The target is primosomal replication protein N from Chitinibacteraceae.

Target sequence: MPDRNKAVLGGTLIELPALRYTPAGIPVQHCVISHESSQQENGKLRQVIVEVEAVAVGPTGQAISRLTTGQQLKVRGFFAAAGQRQRRRLVLHINEFELLN

Starting minibinder: GKLDKIVELLREFFKGEKNVKDLKLSAEGNKVKATFVIEDEEDIHDATVILDVKTGKVESSPLYPDPFFDRAYDLAYAFVKKSKKWAKELGLDQ

Computed backbone of the complex, before any changes:
């Protein structure tokens, strides 16, 4: 269906600001995940370096708040805009994660 | 209804609030609701917050996560704080 919006990213947690809460008491954890890899593109290797802004809401955010920068993780989620006028700036909403190493 | 006074007080309290492009306030049953449309130099933010004055239960729904979370949350927290205060003073929280 046209509602598909899925992302998977592996990387290193490089920023983990303090956990915040909505007025309803729902945890909201912002973070930044650094990703480096070599990817196949048109038959050639391309070096990729990117830092991705991410957010996790609810229990997933609570769980991420207990991590430390430098930990490696794989995240799954979806993209949303950073704001109504910033629709080309993406934030990765993390639905689930697993630690690597 | 009973909560009309709280809505009146909220409307006056938020009157002229900087960067609030629109504010919709309503009450139904034991709940007061605010929808803030906030415009800053970079973006427009929507924040909806609902307080049940009897139970103290809060519902909120931000539309977008963004680095200016604080402005929308400050307004929503002020809404909750003032609504609870006035509900108590008017005997509507029992």

Every structure and outcome here comes from computation, not from measurement.

What happens when the starting binder takes the swaps S60D and F69Y?

Prediction: This candidate is expected to be a much stronger binder and becomes the best design so far. The start has no reliable placement on the target. Now binder loop residue Asp60 hydrogen-bonds to the target's Thr22 and Ala24 backbone, while Tyr69, on the binder's second helix, only grazes target Arg20. A carboxylate suits hydroxyl and backbone donors, so Asp60 may be an anchor, though neither swap is tested alone.

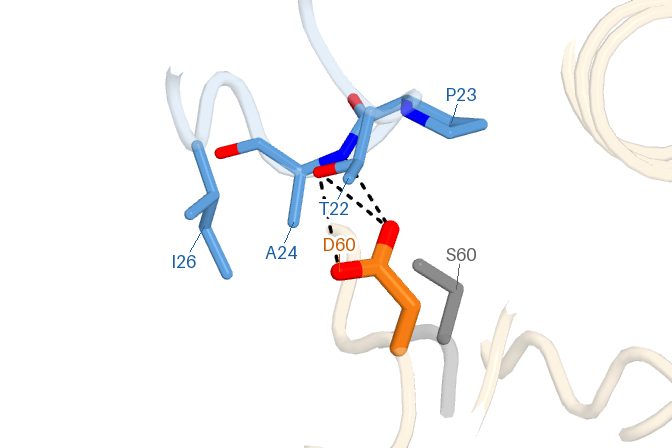
S60D, with the old side chain gray, the new one orange, and target Thr22, Pro23, Ala24 and Ile26 blue. Dashes in these pictures mark polar contacts in a single prediction; the text goes by what most predictions agree on, which may be fewer bonds.

What about D60S, P67D and Y77M?

Prediction: A much weaker binder is expected, with no dependable docking. The binder gives up Asp60's carboxylate, Pro67's contact with target Val55, and the Tyr77 hydroxyl that can bond to the target backbone at Tyr21 and Thr22. Any of these losses could matter.

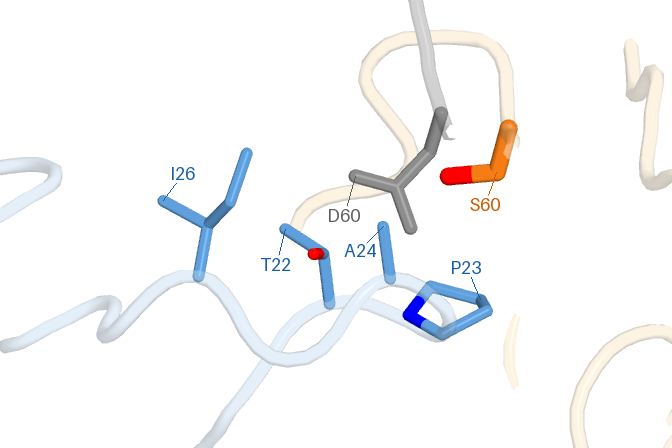
D60S beside target Thr22, Pro23, Ala24 and Ile26.

How does the best design so far respond to P65N, D66I and Y69F?

Prediction: It is expected to become a stronger binder, and all three swaps stay. In the binder's loop, Asn65 brushes target Ala82 and His93, where proline had no lasting contact. Neither Ile66 nor the restored Phe69 holds a steady partner, so the contacts leave this gain largely unexplained.

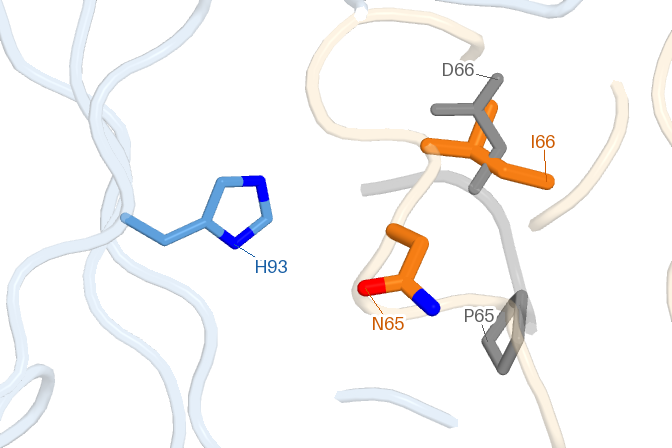
P65N and D66I near target His93, with the old binder overlaid on the new pose.

Where do L63Y, F68L and Y77H lead?

Prediction: They give what is expected to be a much stronger binder, and are carried forward. Binder Tyr63 rests against target Thr22 and Pro23, as leucine did. The smaller ring of binder His77 keeps the bond to target Tyr21's backbone and the contact with Pro23, but leaves Thr22. Binder Leu68 drops phenylalanine's contacts with target His30, Glu53 and Arg89.

The binder also shifts: its Pro62 reaches target Val57, and its Ile66 meets target Ala82, forming a hydrogen bond between backbones. This new seating may matter more than any single side chain.

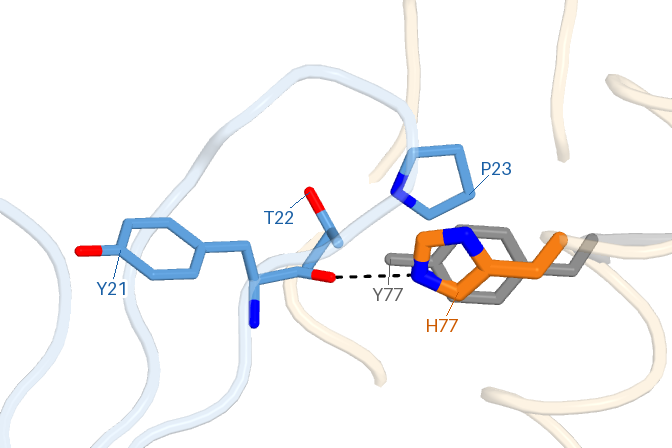
Y77H beside target Tyr21, Thr22 and Pro23.

What do E39L and D60E do?

Prediction: The candidate is expected to be a far weaker binder and is set aside. Leucine on the binder's second strand cannot replace Glu39's salt bridge to target Arg85. Binder Glu60 still bonds to target Thr22 but misses the Ala24 backbone, and Ile66 loses its bond to target Ala82. Both the missing charge and the longer acid may contribute.

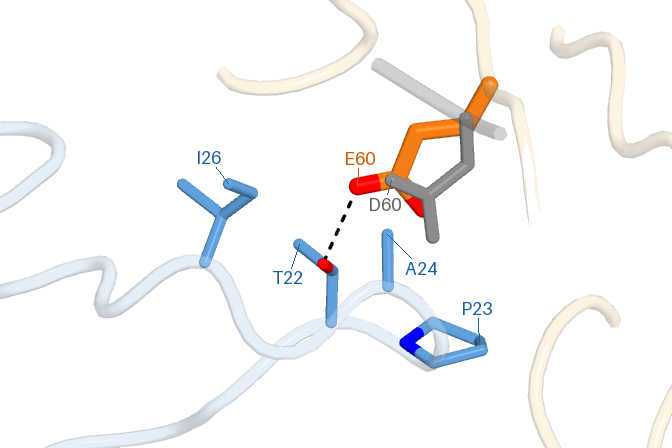
D60E with target Thr22, Pro23, Ala24 and Ile26.

How do V58L, Y64V and F69Y fare?

Prediction: Expect a much weaker binder, one that cannot be placed reliably. In the best design so far, Val58 lies against target Pro23 and Ala24, Tyr64 against target His93, and Phe69 against target Arg20, Val28 and His30. Reshaping these side chains may spoil the fit, but Tyr69 also appeared in an earlier gain, so it cannot simply be blamed.

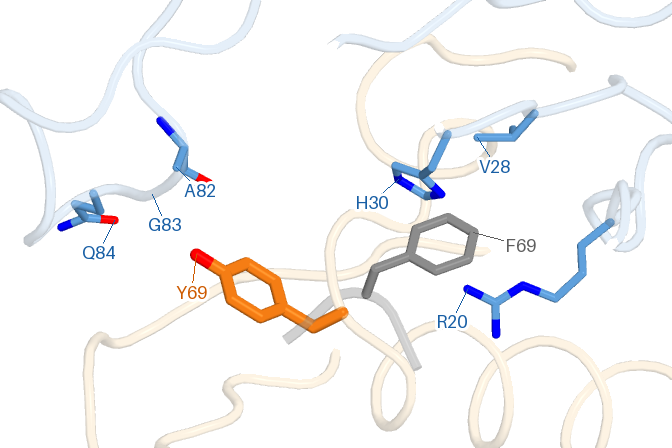
F69Y overlaid on the earlier pose, near target Arg20, Val28 and His30.

Suppose the swaps are Y63Q, I66V and V80L?

Prediction: This is expected to be a far weaker binder. The pose moves, and binder Gln63 bonds to target Gln84 instead of covering Thr22 and Pro23. Binder Val66 loses the backbone bond to target Ala82, while Leu80 only skims target Pro23. A new polar contact apparently does not repay the lost fit.

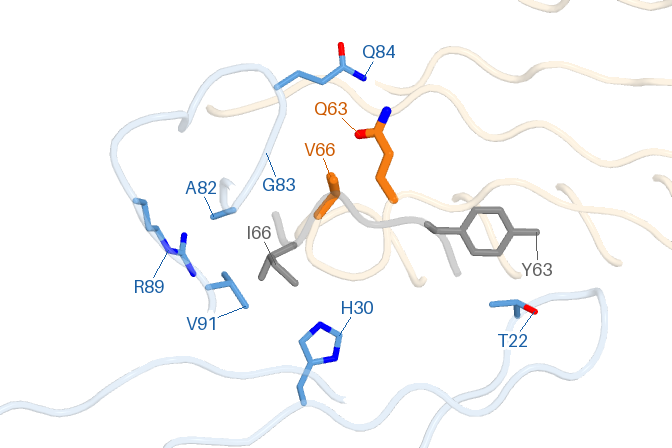
I66V and Y63Q among target residues including Thr22, Ala82 and Gln84.

What comes of D60E, Y63W and D70T?

Prediction: A much weaker binder is the expected result. Binder Glu60 keeps aspartate's hydrogen bonds this time, but Trp63 retains target Pro23 without Thr22. On the binder's helix, neutral Thr70 loses the salt bridge to target Arg20, and the loop's bond to target Ala82 goes too. Preserving the bonds at position 60 seems insufficient by itself.

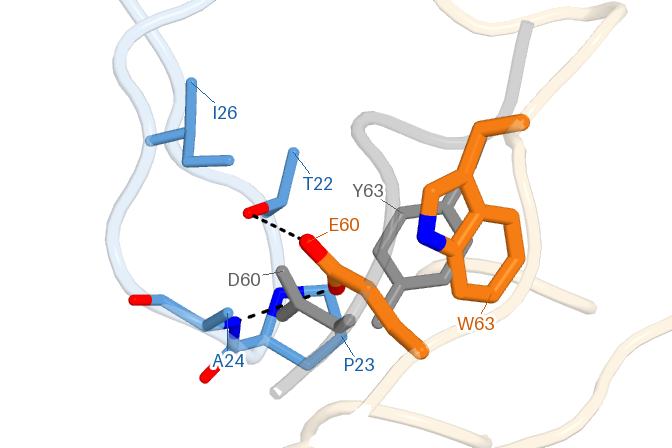
D60E and Y63W near target Thr22, Pro23, Ala24 and Ile26.

And V7L, S61T and I66P?

Prediction: The design is expected to be a much weaker binder. Binder position 7 has no steady target contact either way, and Thr61 loses only a faint touch on target Thr22. Binder Pro66 meets target His30 and Val91 but gives up Ala82. Proline lacks a backbone NH and restricts the loop, either of which could cost that hydrogen bond.

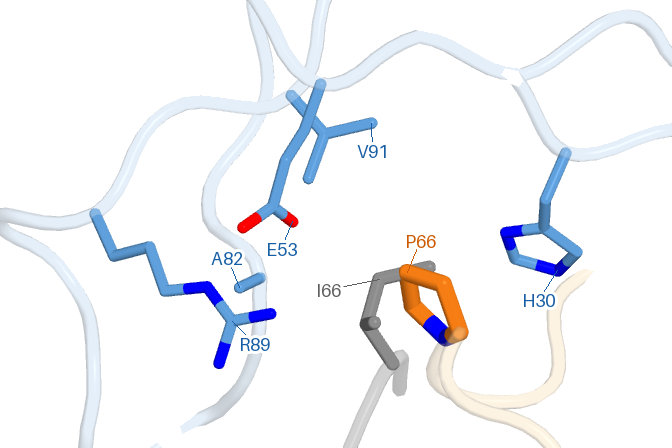
I66P among target His30, Glu53, Ala82, Arg89 and Val91.

What is the effect of E42D, D60W and F69L?

Prediction: Together they are expected to make a far weaker binder. Binder Trp60 leans on target Thr22 and Pro23 without aspartate's hydrogen bonds, and Leu69 keeps target Arg20 but loses Val28 and His30. Both look more consequential than binder Asp42, which stays at the fringe of target Arg85 and Gln86.

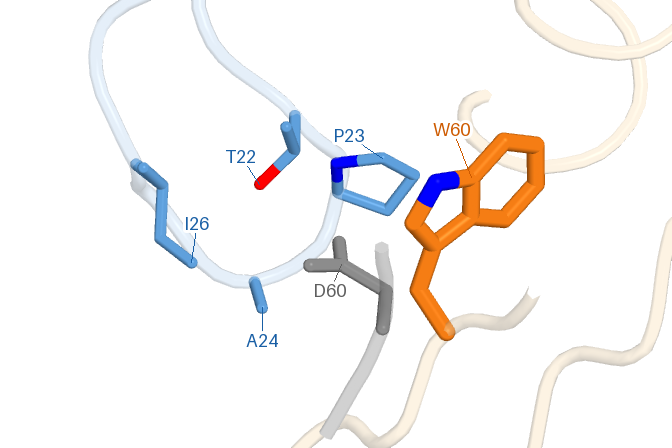
D60W next to target Thr22, Pro23, Ala24 and Ile26.

How about pairing D60N with Y63E?

Prediction: This candidate is expected to be a much weaker binder. Binder Asn60 keeps the bond to target Ala24's backbone but loses Thr22, and Glu63 finds no steady partner as the pose shifts. A charged side chain is probably a poor substitute for a ring against target Pro23.

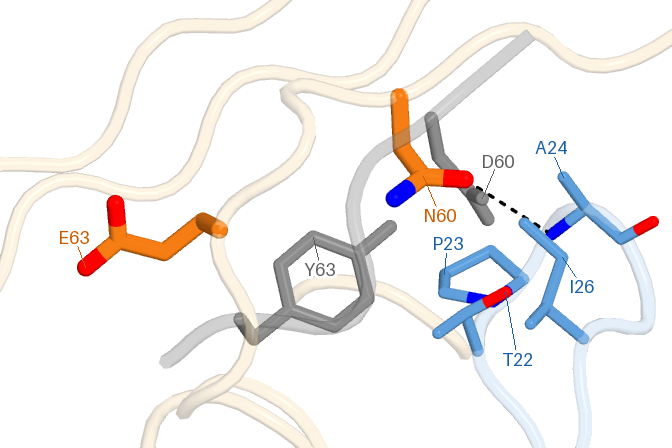
D60N and Y63E beside target Thr22, Pro23, Ala24 and Ile26.

What follows from E39L and A76L?

Prediction: A far weaker binder is expected. Binder Leu39 again forfeits the salt bridge to target Arg85. Leu76, on the binder's helix, still meets target Pro23, but contacts with target Val57 and Ala82 suffer elsewhere, so its bulk may disturb the seating.

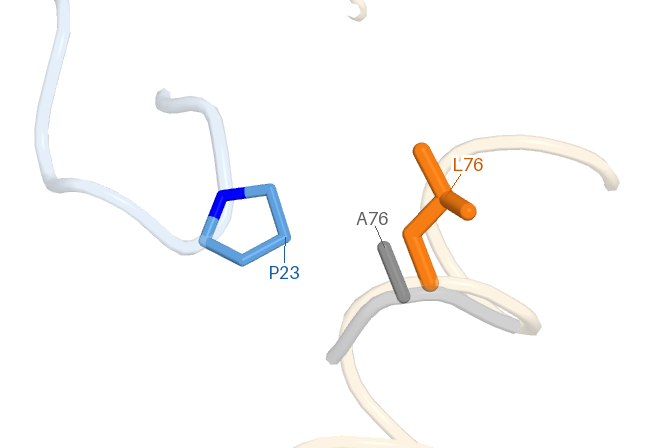
A76L beside target Pro23.

What if D60N comes with V58Y?

Prediction: The pair is expected to yield a much weaker binder, and no trustworthy pose emerges. Both binder positions face target Ala24, so a bulky ring and the loss of a carboxylate may together unsettle the grip on that loop.

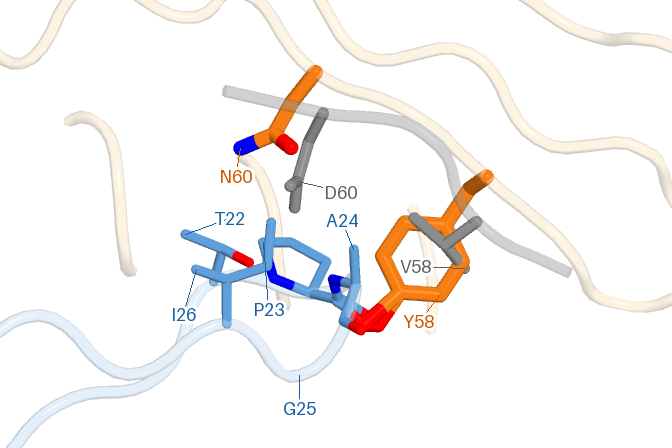
D60N and V58Y along the target stretch from Thr22 to Ile26.

How do D43Y, V58F and Y64M play out?

Prediction: Expect a far weaker binder, without a settled docking position. Binder Asp43 had bonded to the target backbone at Gln84 and Arg85, a role tyrosine is unlikely to fill. Enlarging binder Val58 and removing the ring beside target His93 could also contribute.

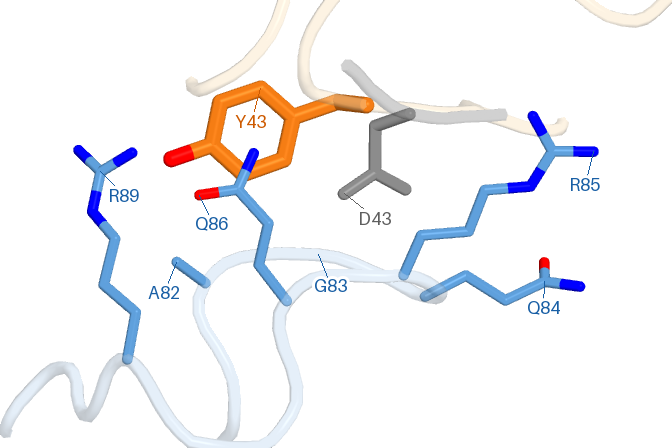
D43Y overlaid on the earlier pose, near target Gly83, Gln84 and Arg85.

What do I44F, A76S and H77A bring?

Prediction: The result is expected to be a much weaker binder. Phe44, on the binder's third strand, preserves contact with target Gln84 and Arg85. Binder Ser76 and Ala77, however, hardly reach target Pro23, and the bond to target Tyr21's backbone disappears. The helix's looser hold is a plausible cause.

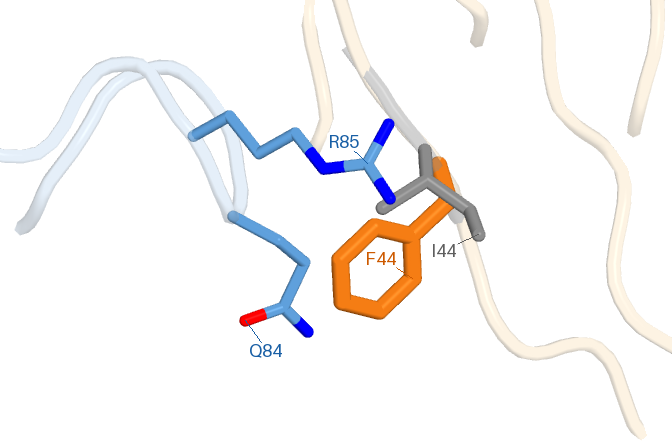
I44F beside target Gln84 and Arg85.

Where do E39H, S61N and P67I leave the design?

Prediction: It is expected to be a far weaker binder. Binder Ile67 trades proline's contact with target Ala82 for Arg20, Thr22 and Val28 as the pose moves. Binder His39 loses the salt bridge to target Arg85, and Asn61 has no stable partner. The new contacts apparently fail to compensate.

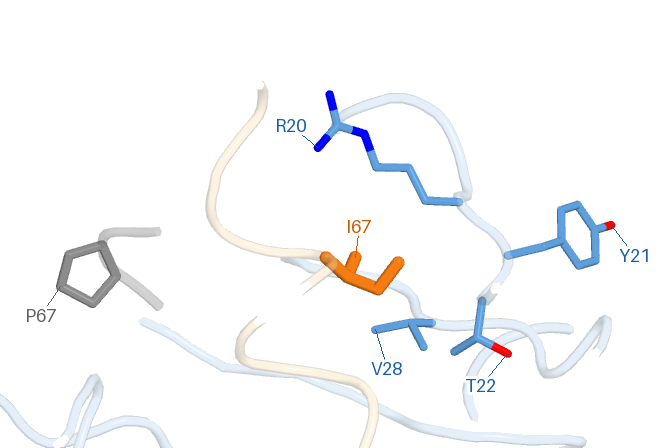
P67I near target Arg20, Tyr21, Thr22 and Val28, with the old binder overlaid on the new pose.

The best design overall is the fourth candidate, expected to be a much stronger binder than the start. It carries S60D, L63Y, P65N, D66I, F68L and Y77H, with Phe69 restored.

Final sequence: GKLDKIVELLREFFKGEKNVKDLKLSAEGNKVKATFVIEDEEDIHDATVILDVKTGKVEDSPYYNIPLFDRAYDLAHAFVKKSKKWAKELGLDQ

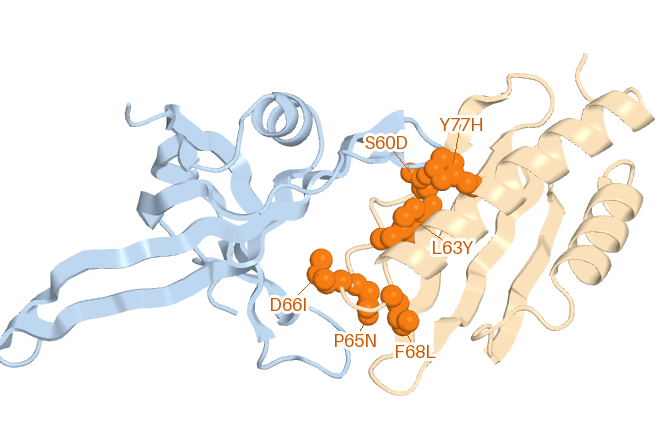
The final complex, target pale blue and binder pale orange, with side chains that differ from the start as orange spheres.

What does this target want? The predictions favor a binder that surrounds target Thr22, Pro23 and Ala24. The binder's short, acidic Asp60 supplies hydrogen bonds there, while compact Val58, Ala76 and Val80 and the rings of Tyr63 and His77 enclose the proline. Its Glu39 and Asp70 pair with target Arg85 and Arg20, and its Asp43 bonds to the target backbone. Aromatic side chains at binder positions 64 and 69 cover the target's strands, and the favored loop shape brings Pro62 to target Val57 and Ile66's backbone to target Ala82.

The predictions disfavor candidates that replace those acids, enlarge binder position 58, put proline at 66, or exchange the ring at 63 for a flexible polar side chain. Because the swaps always come in groups, each of these preferences remains an inference.